Substitutions in a minibinder against a nuclear transport factor 2 family protein

The target is a nuclear transport factor 2 family protein from Pseudomonadota.

Target sequence: MDSALSMFLAMALALAAPTSHAQEPDYFSHGMPDASPTEVYLQYAKAIHAADSPEAIFPYSPQPAAQVRASLAGMTPDQVEQALGFMRSLVPLRPEVLSETVDGDTATLEVRGALPGMLDGEPSPHRGTVTLVRMGGEWKISNQSFEEEG

Starting binder sequence: SPEAIARFYRANMTVDPASLVRIIRRHLEKLQEKLREDPGRAARYEADIAEVRAMLPVFEEVREEHERAQRQ

A model of the two together, with the target as the first chain:
């Protein structure tokens, strides 16, 4: 009784759900069109340091979604974890945004914070520049450049 | 594998390649310092150094490609 009813209800719900996949969007979206460049960067840093998979950071990329998805092709789960860990090591843990300049669809942030160490390395303080571009009404991270502070 | 990481990085390039190479080189320097300061853990530091040395030429090539593209 319970199994047959559960199967029937599951089938009815499946029939009510969308049965086709939407076309892939040309670009990923983080859904924050009202967020400032600073707010977007802080959310990105939080996402990459908390992420279990690279999909958590794809919304912040200005690259075409097909290109980003293709970068995972042929990678094992261990290789994906290594690649995500590597990218994570290049982003400040809890960045402090020192300044924000906006010029049309381009934004520049001056940022400081500790980069995580690679492998068994210790975090080290860095300072640098983050560039964002506005695409489809959302800010995306186009470049980061850091130098170690003494 | 350094080559797989580089493919991922190229498609998701949000960190300037010159900055990336500086970070890798600095990490190598720090590992070499640790090897000198703590020889009791030499095997671990040597393994890490070998891994970073395998990674570095792959990313130096990425930086060179990027800089060439920027001049065009």

All structures and binding outcomes here are computed predictions, not measurements.

1. What's the binding verdict on lysine in place of the binder's Arg41, a loop residue that only grazes target Asp120? Prediction: Indifferent, with no real change. Lysine finds no lasting partner, which suggests that the arginine's faint contact contributes little. The starting design remains the reference, the best design so far and the basis for each new candidate.

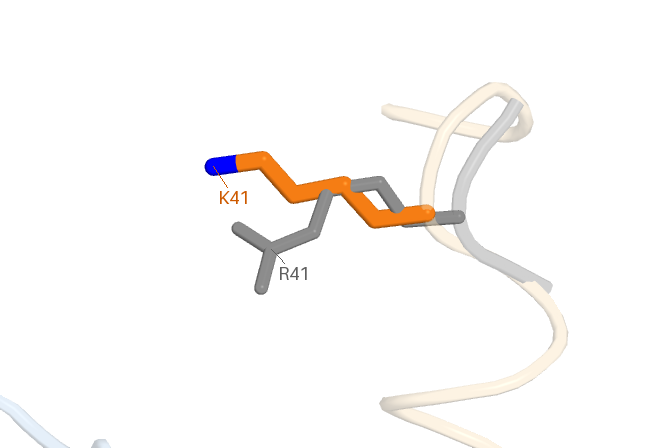
Lysine (orange) in place of binder Arg41 (gray), with no target residue (blue in other close-ups) near enough to draw. Dashes in these pictures mark polar contacts in a single prediction; the description keeps to bonds found in a majority of the models.

2. What do threonine in place of binder Asp16 and phenylalanine in place of Val52 do to affinity? Asp16, in a loop, hydrogen-bonds through its backbone to target Asn143 and Gln144 and rests against Ser145; Val52, in helix 3, skims target Leu119. Prediction: They reduce it. Thr16 keeps the Gln144 bond and Phe52 reaches target Met118 and Leu119, but contacts with target Phe58, Ala83 and Phe86 are lost elsewhere. The ring may unsettle the fit, though either substitution could be responsible.

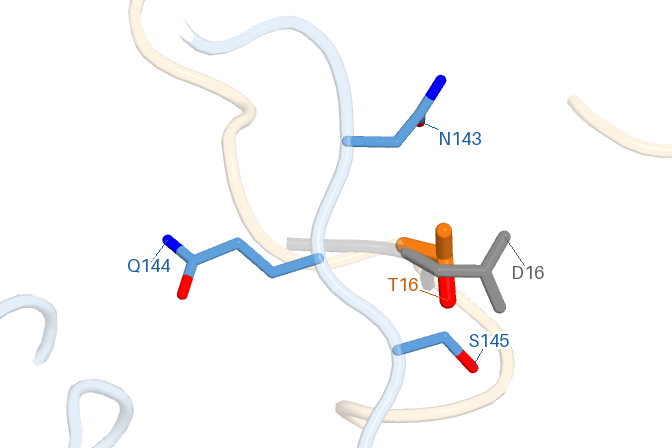
Threonine in place of binder Asp16, beside target Asn143, Gln144 and Ser145.

3. Which label fits threonine in place of binder Asp16 with tryptophan in place of Lys34: beneficial, detrimental or neutral? Asp16 lies along the target's Asn143 to Ser145 strand, while Lys34, in helix 2, brushes target Asp120 and Gly121. Prediction: Strongly detrimental. Thr16 retains only the Gln144 backbone bond, Trp34 leans on Gly121, and binder His27 loses its hydrogen bond to target Met118. Weaker hydrogen bonding at both sites may explain the drop.

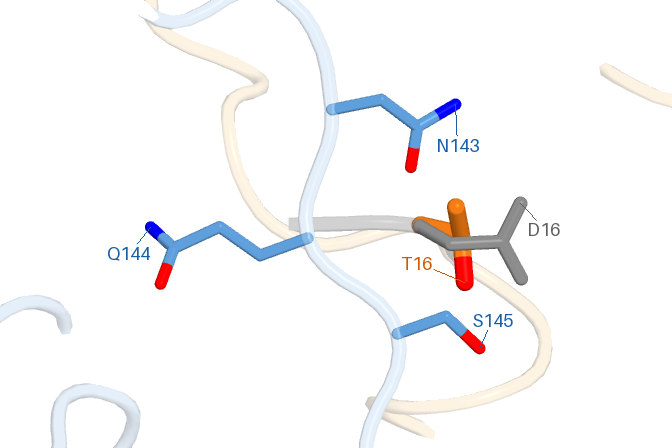
Threonine in place of binder Asp16 in this candidate, with target Asn143, Gln144 and Ser145.

4. What's the verdict on phenylalanine in place of binder Arg22, which reaches from helix 2 to hydrogen-bond with the target's Phe146 backbone and form a salt bridge with Glu147? Prediction: Indifferent. The ring makes no stable contact, so the arginine's polar links appear dispensable, perhaps because water competes for them.

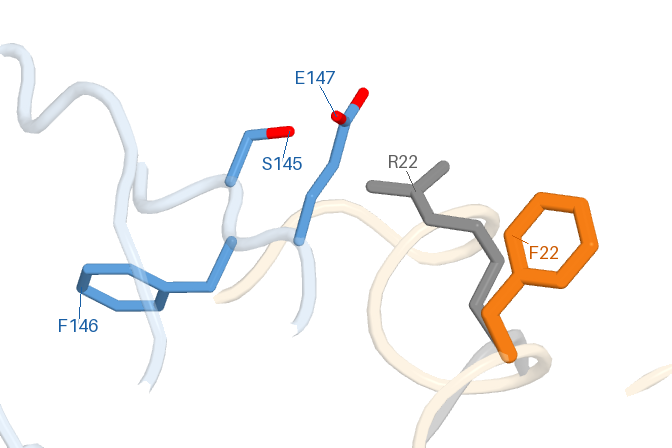
Phenylalanine in place of binder Arg22, near target Ser145, Phe146 and Glu147.

5. How does affinity respond to glutamate in place of binder Asp16, threonine in place of Ser19 and proline in place of Lys34? Asp16 pairs with the target strand, Ser19 in helix 2 touches target Ser145 and bonds to the Phe146 backbone, and Lys34 grazes the target's Asp120 loop. Prediction: It falls. Glu16 and Thr19 still engage the strand, but Pro34 has no steady partner and the binder shifts position. Proline tends to disrupt helices and may contribute, although its effect is not isolated.

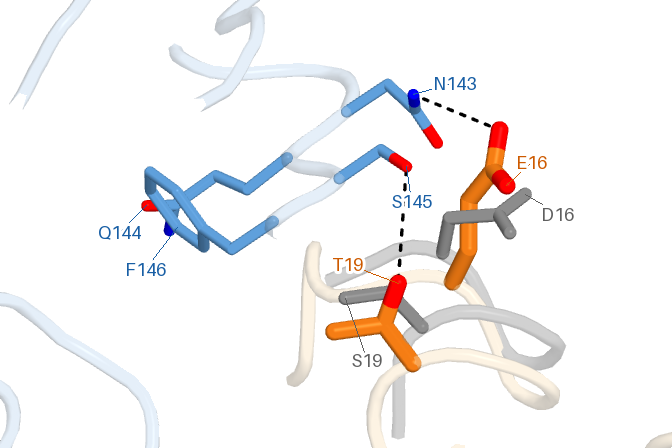
Glutamate in place of binder Asp16 and threonine in place of Ser19, along target Asn143 to Phe146.

6. Is glycine in place of binder Ser19, the partner of target Ser145 and Phe146, beneficial, detrimental or neutral? Prediction: Detrimental. Glycine holds neither contact, and binder Arg22 and Arg44 lose polar links to the target as well. The serine hydroxyl probably helps seat helix 2, and glycine's flexibility may also loosen that helix.

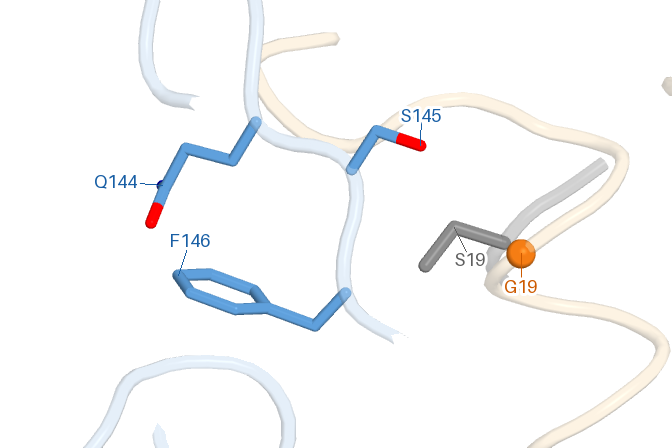
Glycine in place of binder Ser19, beside target Gln144, Ser145 and Phe146.

7. What's the binding verdict on valine in place of binder Phe8, whose ring extends from helix 1 among target Pro54, Phe58, Leu72, Ala83 and Met87? Prediction: Indifferent, with no real change. Valine reaches only target Met75 and Ala83, while binder Asn12 picks up contact with Met87. The contacts do not readily explain why losing so much packing is tolerated.

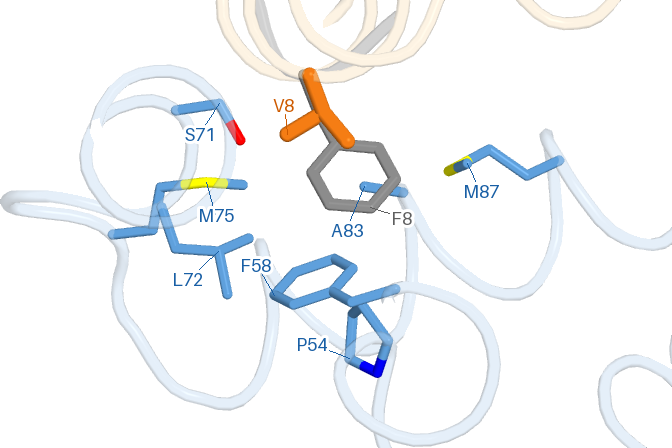
Valine in place of binder Phe8, among target residues including Phe58, Leu72, Met75, Ala83 and Met87.

8. What does arginine in place of binder Ser19, which sits against target Ser145 and bonds to Phe146, do to affinity? Prediction: It reduces it sharply. Arginine keeps the Phe146 backbone bond but gives up Ser145, and in helix 1, binder Ile5 loses target Ala83 and Phe86. A long side chain probably cannot fit here without disturbing packing elsewhere.

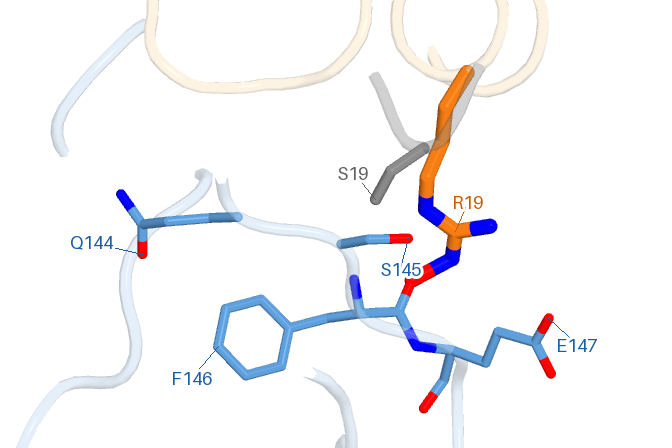
Arginine in place of binder Ser19, along target Gln144 to Glu147.

9. Which label suits lysine in place of binder Gln70, a residue near the end of helix 3 with no lasting target contact? Prediction: Neutral. Lysine likewise stays clear of the target, presumably leaving its charge little to act on. The starting design is still the reference.

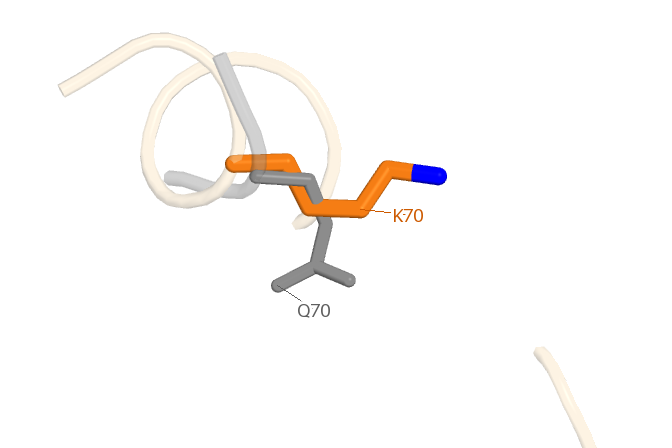
Lysine in place of binder Gln70, with no target residue close enough to show.

10. What's the verdict on valine in place of binder Ala4, a helix 1 residue that just reaches target Met75 and Gln79? Prediction: Favorable, with stronger binding. Valine settles against both, and binder Phe8, Asn12 and Thr14 gain contacts too. The larger nonpolar side chain probably fills space that alanine leaves empty. This candidate becomes the reference.

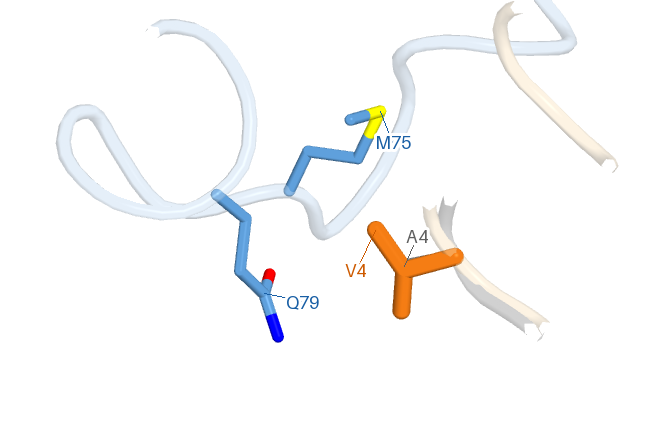
Valine in place of binder Ala4, beside target Met75 and Gln79.

11. What happens to affinity with glycine in place of binder Met13 and asparagine in place of His27? Met13, in the loop after helix 1, grazes target Ser142; His27, in helix 2, rests on target Met118. Prediction: It rises. Asn27 keeps that contact and hydrogen-bonds to the Met118 backbone. Gly13 only skims target Met87, but its neighbor Thr14 gains a hydrogen bond to target Gln144. A more pliable loop, the added bonds or both may help, and both substitutions enter the reference.

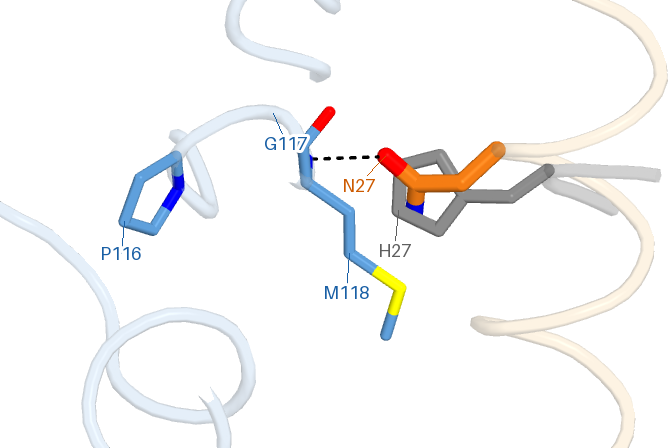
Asparagine in place of binder His27, near target Pro116, Gly117 and Met118.

12. Beneficial, detrimental or neutral: isoleucine in place of binder Asn12, alanine in place of Leu20 and leucine in place of Met55? Asn12 (helix 1) hydrogen-bonds to target Ser71, Leu20 (helix 2) touches target Phe86 and Leu90, and Met55 (helix 3) also meets Phe86. Prediction: Beneficial. Ile12 nestles against target Ile57, Phe58 and Met87, and its backbone bonds to Ser61. Ala20 keeps Leu90, and Leu55 keeps Phe86. Placing isoleucine in a hydrophobic patch is a plausible reason, but no substitution is tested alone. All three join the reference.

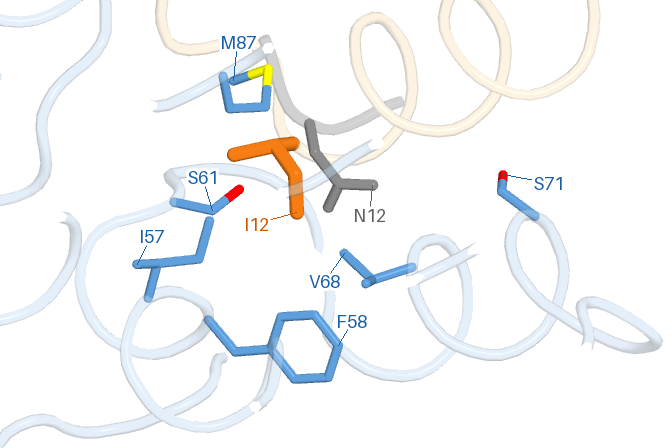
Isoleucine in place of binder Asn12, among target Ile57, Phe58, Ser61, Val68, Ser71 and Met87.

13. What's the verdict on lysine in place of binder Asp16 and tyrosine in place of both Leu31 and Phe59? Asp16 follows the target strand, Leu31 (helix 2) brushes the target's Met118 loop, and Phe59 (helix 3) meets target Phe86. Prediction: Unfavorable, with weaker binding. Lys16 preserves the strand bonds and Tyr31 bonds to the loop's backbone, but Tyr59 leaves Phe86 and binder Lys34 loses a salt bridge with target Glu122. These losses may outweigh the new bonds.

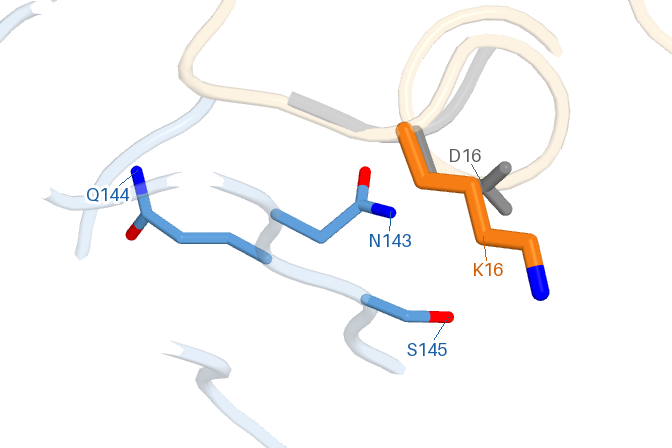
Lysine in place of binder Asp16, beside target Asn143, Gln144 and Ser145.

14. What do leucine in place of binder Phe8, glutamate in place of Tyr9 and arginine in place of Glu51 do to affinity? Phe8 occupies the hydrophobic patch around target Leu72 and Met87, its neighbor Tyr9 covers target Met87 and Leu90, and Glu51 (helix 3) touches target Leu119. Prediction: They reduce it. Leu8 keeps part of the patch, while Glu9 and Arg51 scarcely reach the old partners. Since valine is tolerated at position 8 in an earlier reference, a charge beside Met87 and Leu90 may matter more, though this is not isolated.

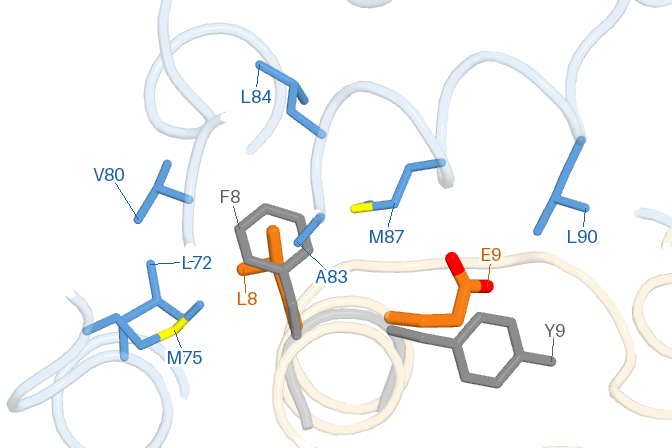
Leucine in place of binder Phe8 and glutamate in place of Tyr9, near target Leu72, Ala83, Met87 and Leu90.

15. Which label fits glycine in place of binder Phe59, whose ring lies against target Phe86? Prediction: Detrimental. Glycine has no side chain to maintain that contact. The likely cost is lost hydrophobic packing, as with tyrosine here, possibly along with a less stable helix 3.

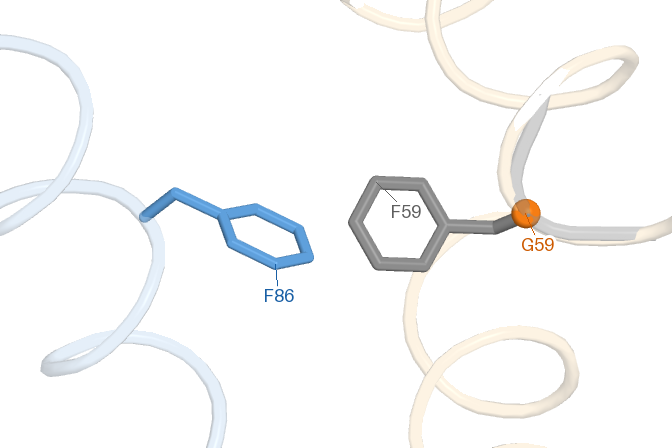
Glycine in place of binder Phe59, near target Phe86.

16. What's the binding verdict on phenylalanine in place of binder Arg7 and leucine in place of Ile24? Arg7 (helix 1) bonds to the backbone of target Ser71, and Ile24 (helix 2) spans target Phe86 and Met118. Prediction: Unfavorable. Phe7 rests on Ser71, Leu24 keeps only Phe86, and binder Asn27 and Asp48 lose their bonds to the target's Met118 loop. A looser hold on that loop may be the cause, though the substitutions cannot be separated.

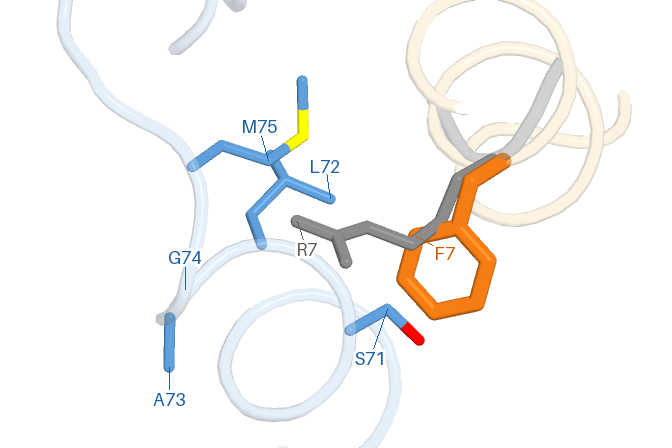
Phenylalanine in place of binder Arg7, along target Ser71 to Met75.

17. How is affinity affected by glutamate in place of both binder Arg7, which bonds to target Ser71, and binder Arg44, which forms a salt bridge from helix 3 to target Asp120? Prediction: It stays about the same. Glu7 only grazes target Ser71 and Met75, and Glu44 has no stable partner. Neither arginine seems essential, and the reference is kept.

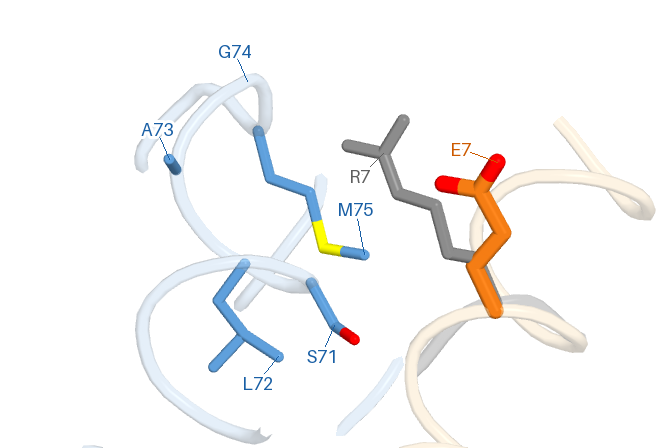
Glutamate in place of binder Arg7, along target Ser71 to Met75.

18. Which label suits asparagine in place of binder Asp16 with glutamate in place of Asp48? Asp16 pairs with the target strand; Asp48, in helix 3, touches target Leu119 and bonds to the backbone of the like-charged Asp120. Prediction: Neutral. Asn16 bonds to target Asn143 and Gln144, and Glu48 repeats the aspartate's contacts. These conservative substitutions probably preserve what matters, and the reference is unchanged.

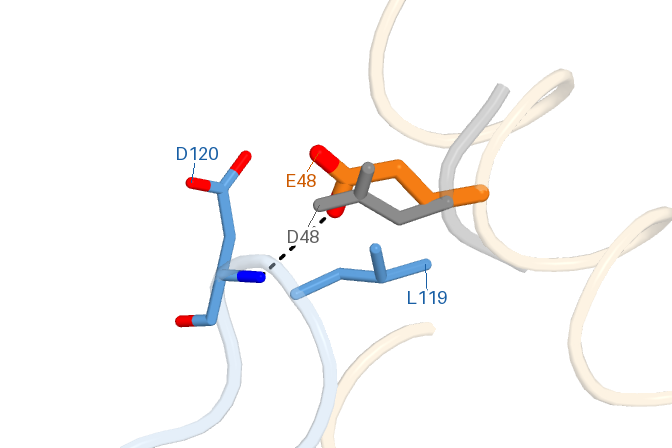
Glutamate in place of binder Asp48, beside target Leu119 and Asp120.

The best design is candidate 12, predicted to bind far better than the start. It carries valine in place of Ala4, isoleucine in place of Asn12, glycine in place of Met13, alanine in place of Leu20, asparagine in place of His27 and leucine in place of Met55, and its interface is modelled with confidence.

Final binder sequence: SPEVIARFYRAIGTVDPASAVRIIRRNLEKLQEKLREDPGRAARYEADIAEVRALLPVFEEVREEHERAQRQ

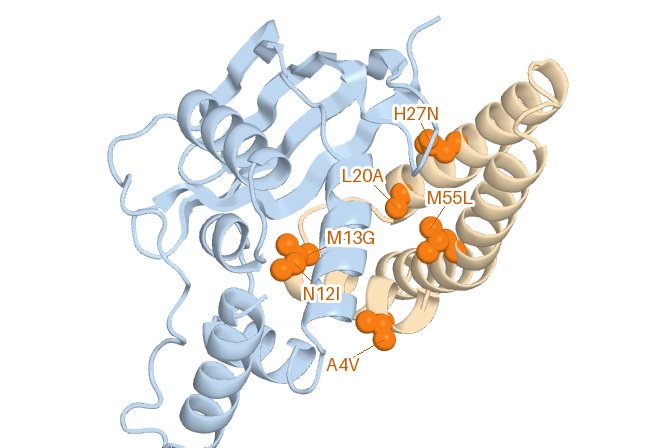
The final complex, with the target pale blue, the binder pale orange and the side chains that differ from the start as orange spheres.

What does this target want from a binder? The predictions favor nonpolar side chains against its helices. Binder Val4, against target Met75 and Gln79, is the only gain traced to a single substitution. Binder Ile5, Phe8, Tyr9 and Ile12 extend that hydrophobic face, with valine also tolerated at position 8 in the starting design. Binder Ile24, Leu55 and Phe59 gather around target Phe86, and the ring at position 59 is worth keeping.

Along the target's Asn143 to Phe146 strand, the predictions favor backbone pairing through binder positions 14 and 16 and a small hydrogen-bonding serine at 19. At the target's Met118 loop, they favor designs that keep the packing of binder Ile24 and the hydrogen bond from Asn27.

They argue against glycine or arginine at binder position 19 and glycine at 59 and, less certainly, against a charge at 9 or proline within helix 2. The salt bridges of binder Arg22 and Arg44 can go at little predicted cost, so hydrophobic fit and close pairing with the target's backbone deserve priority.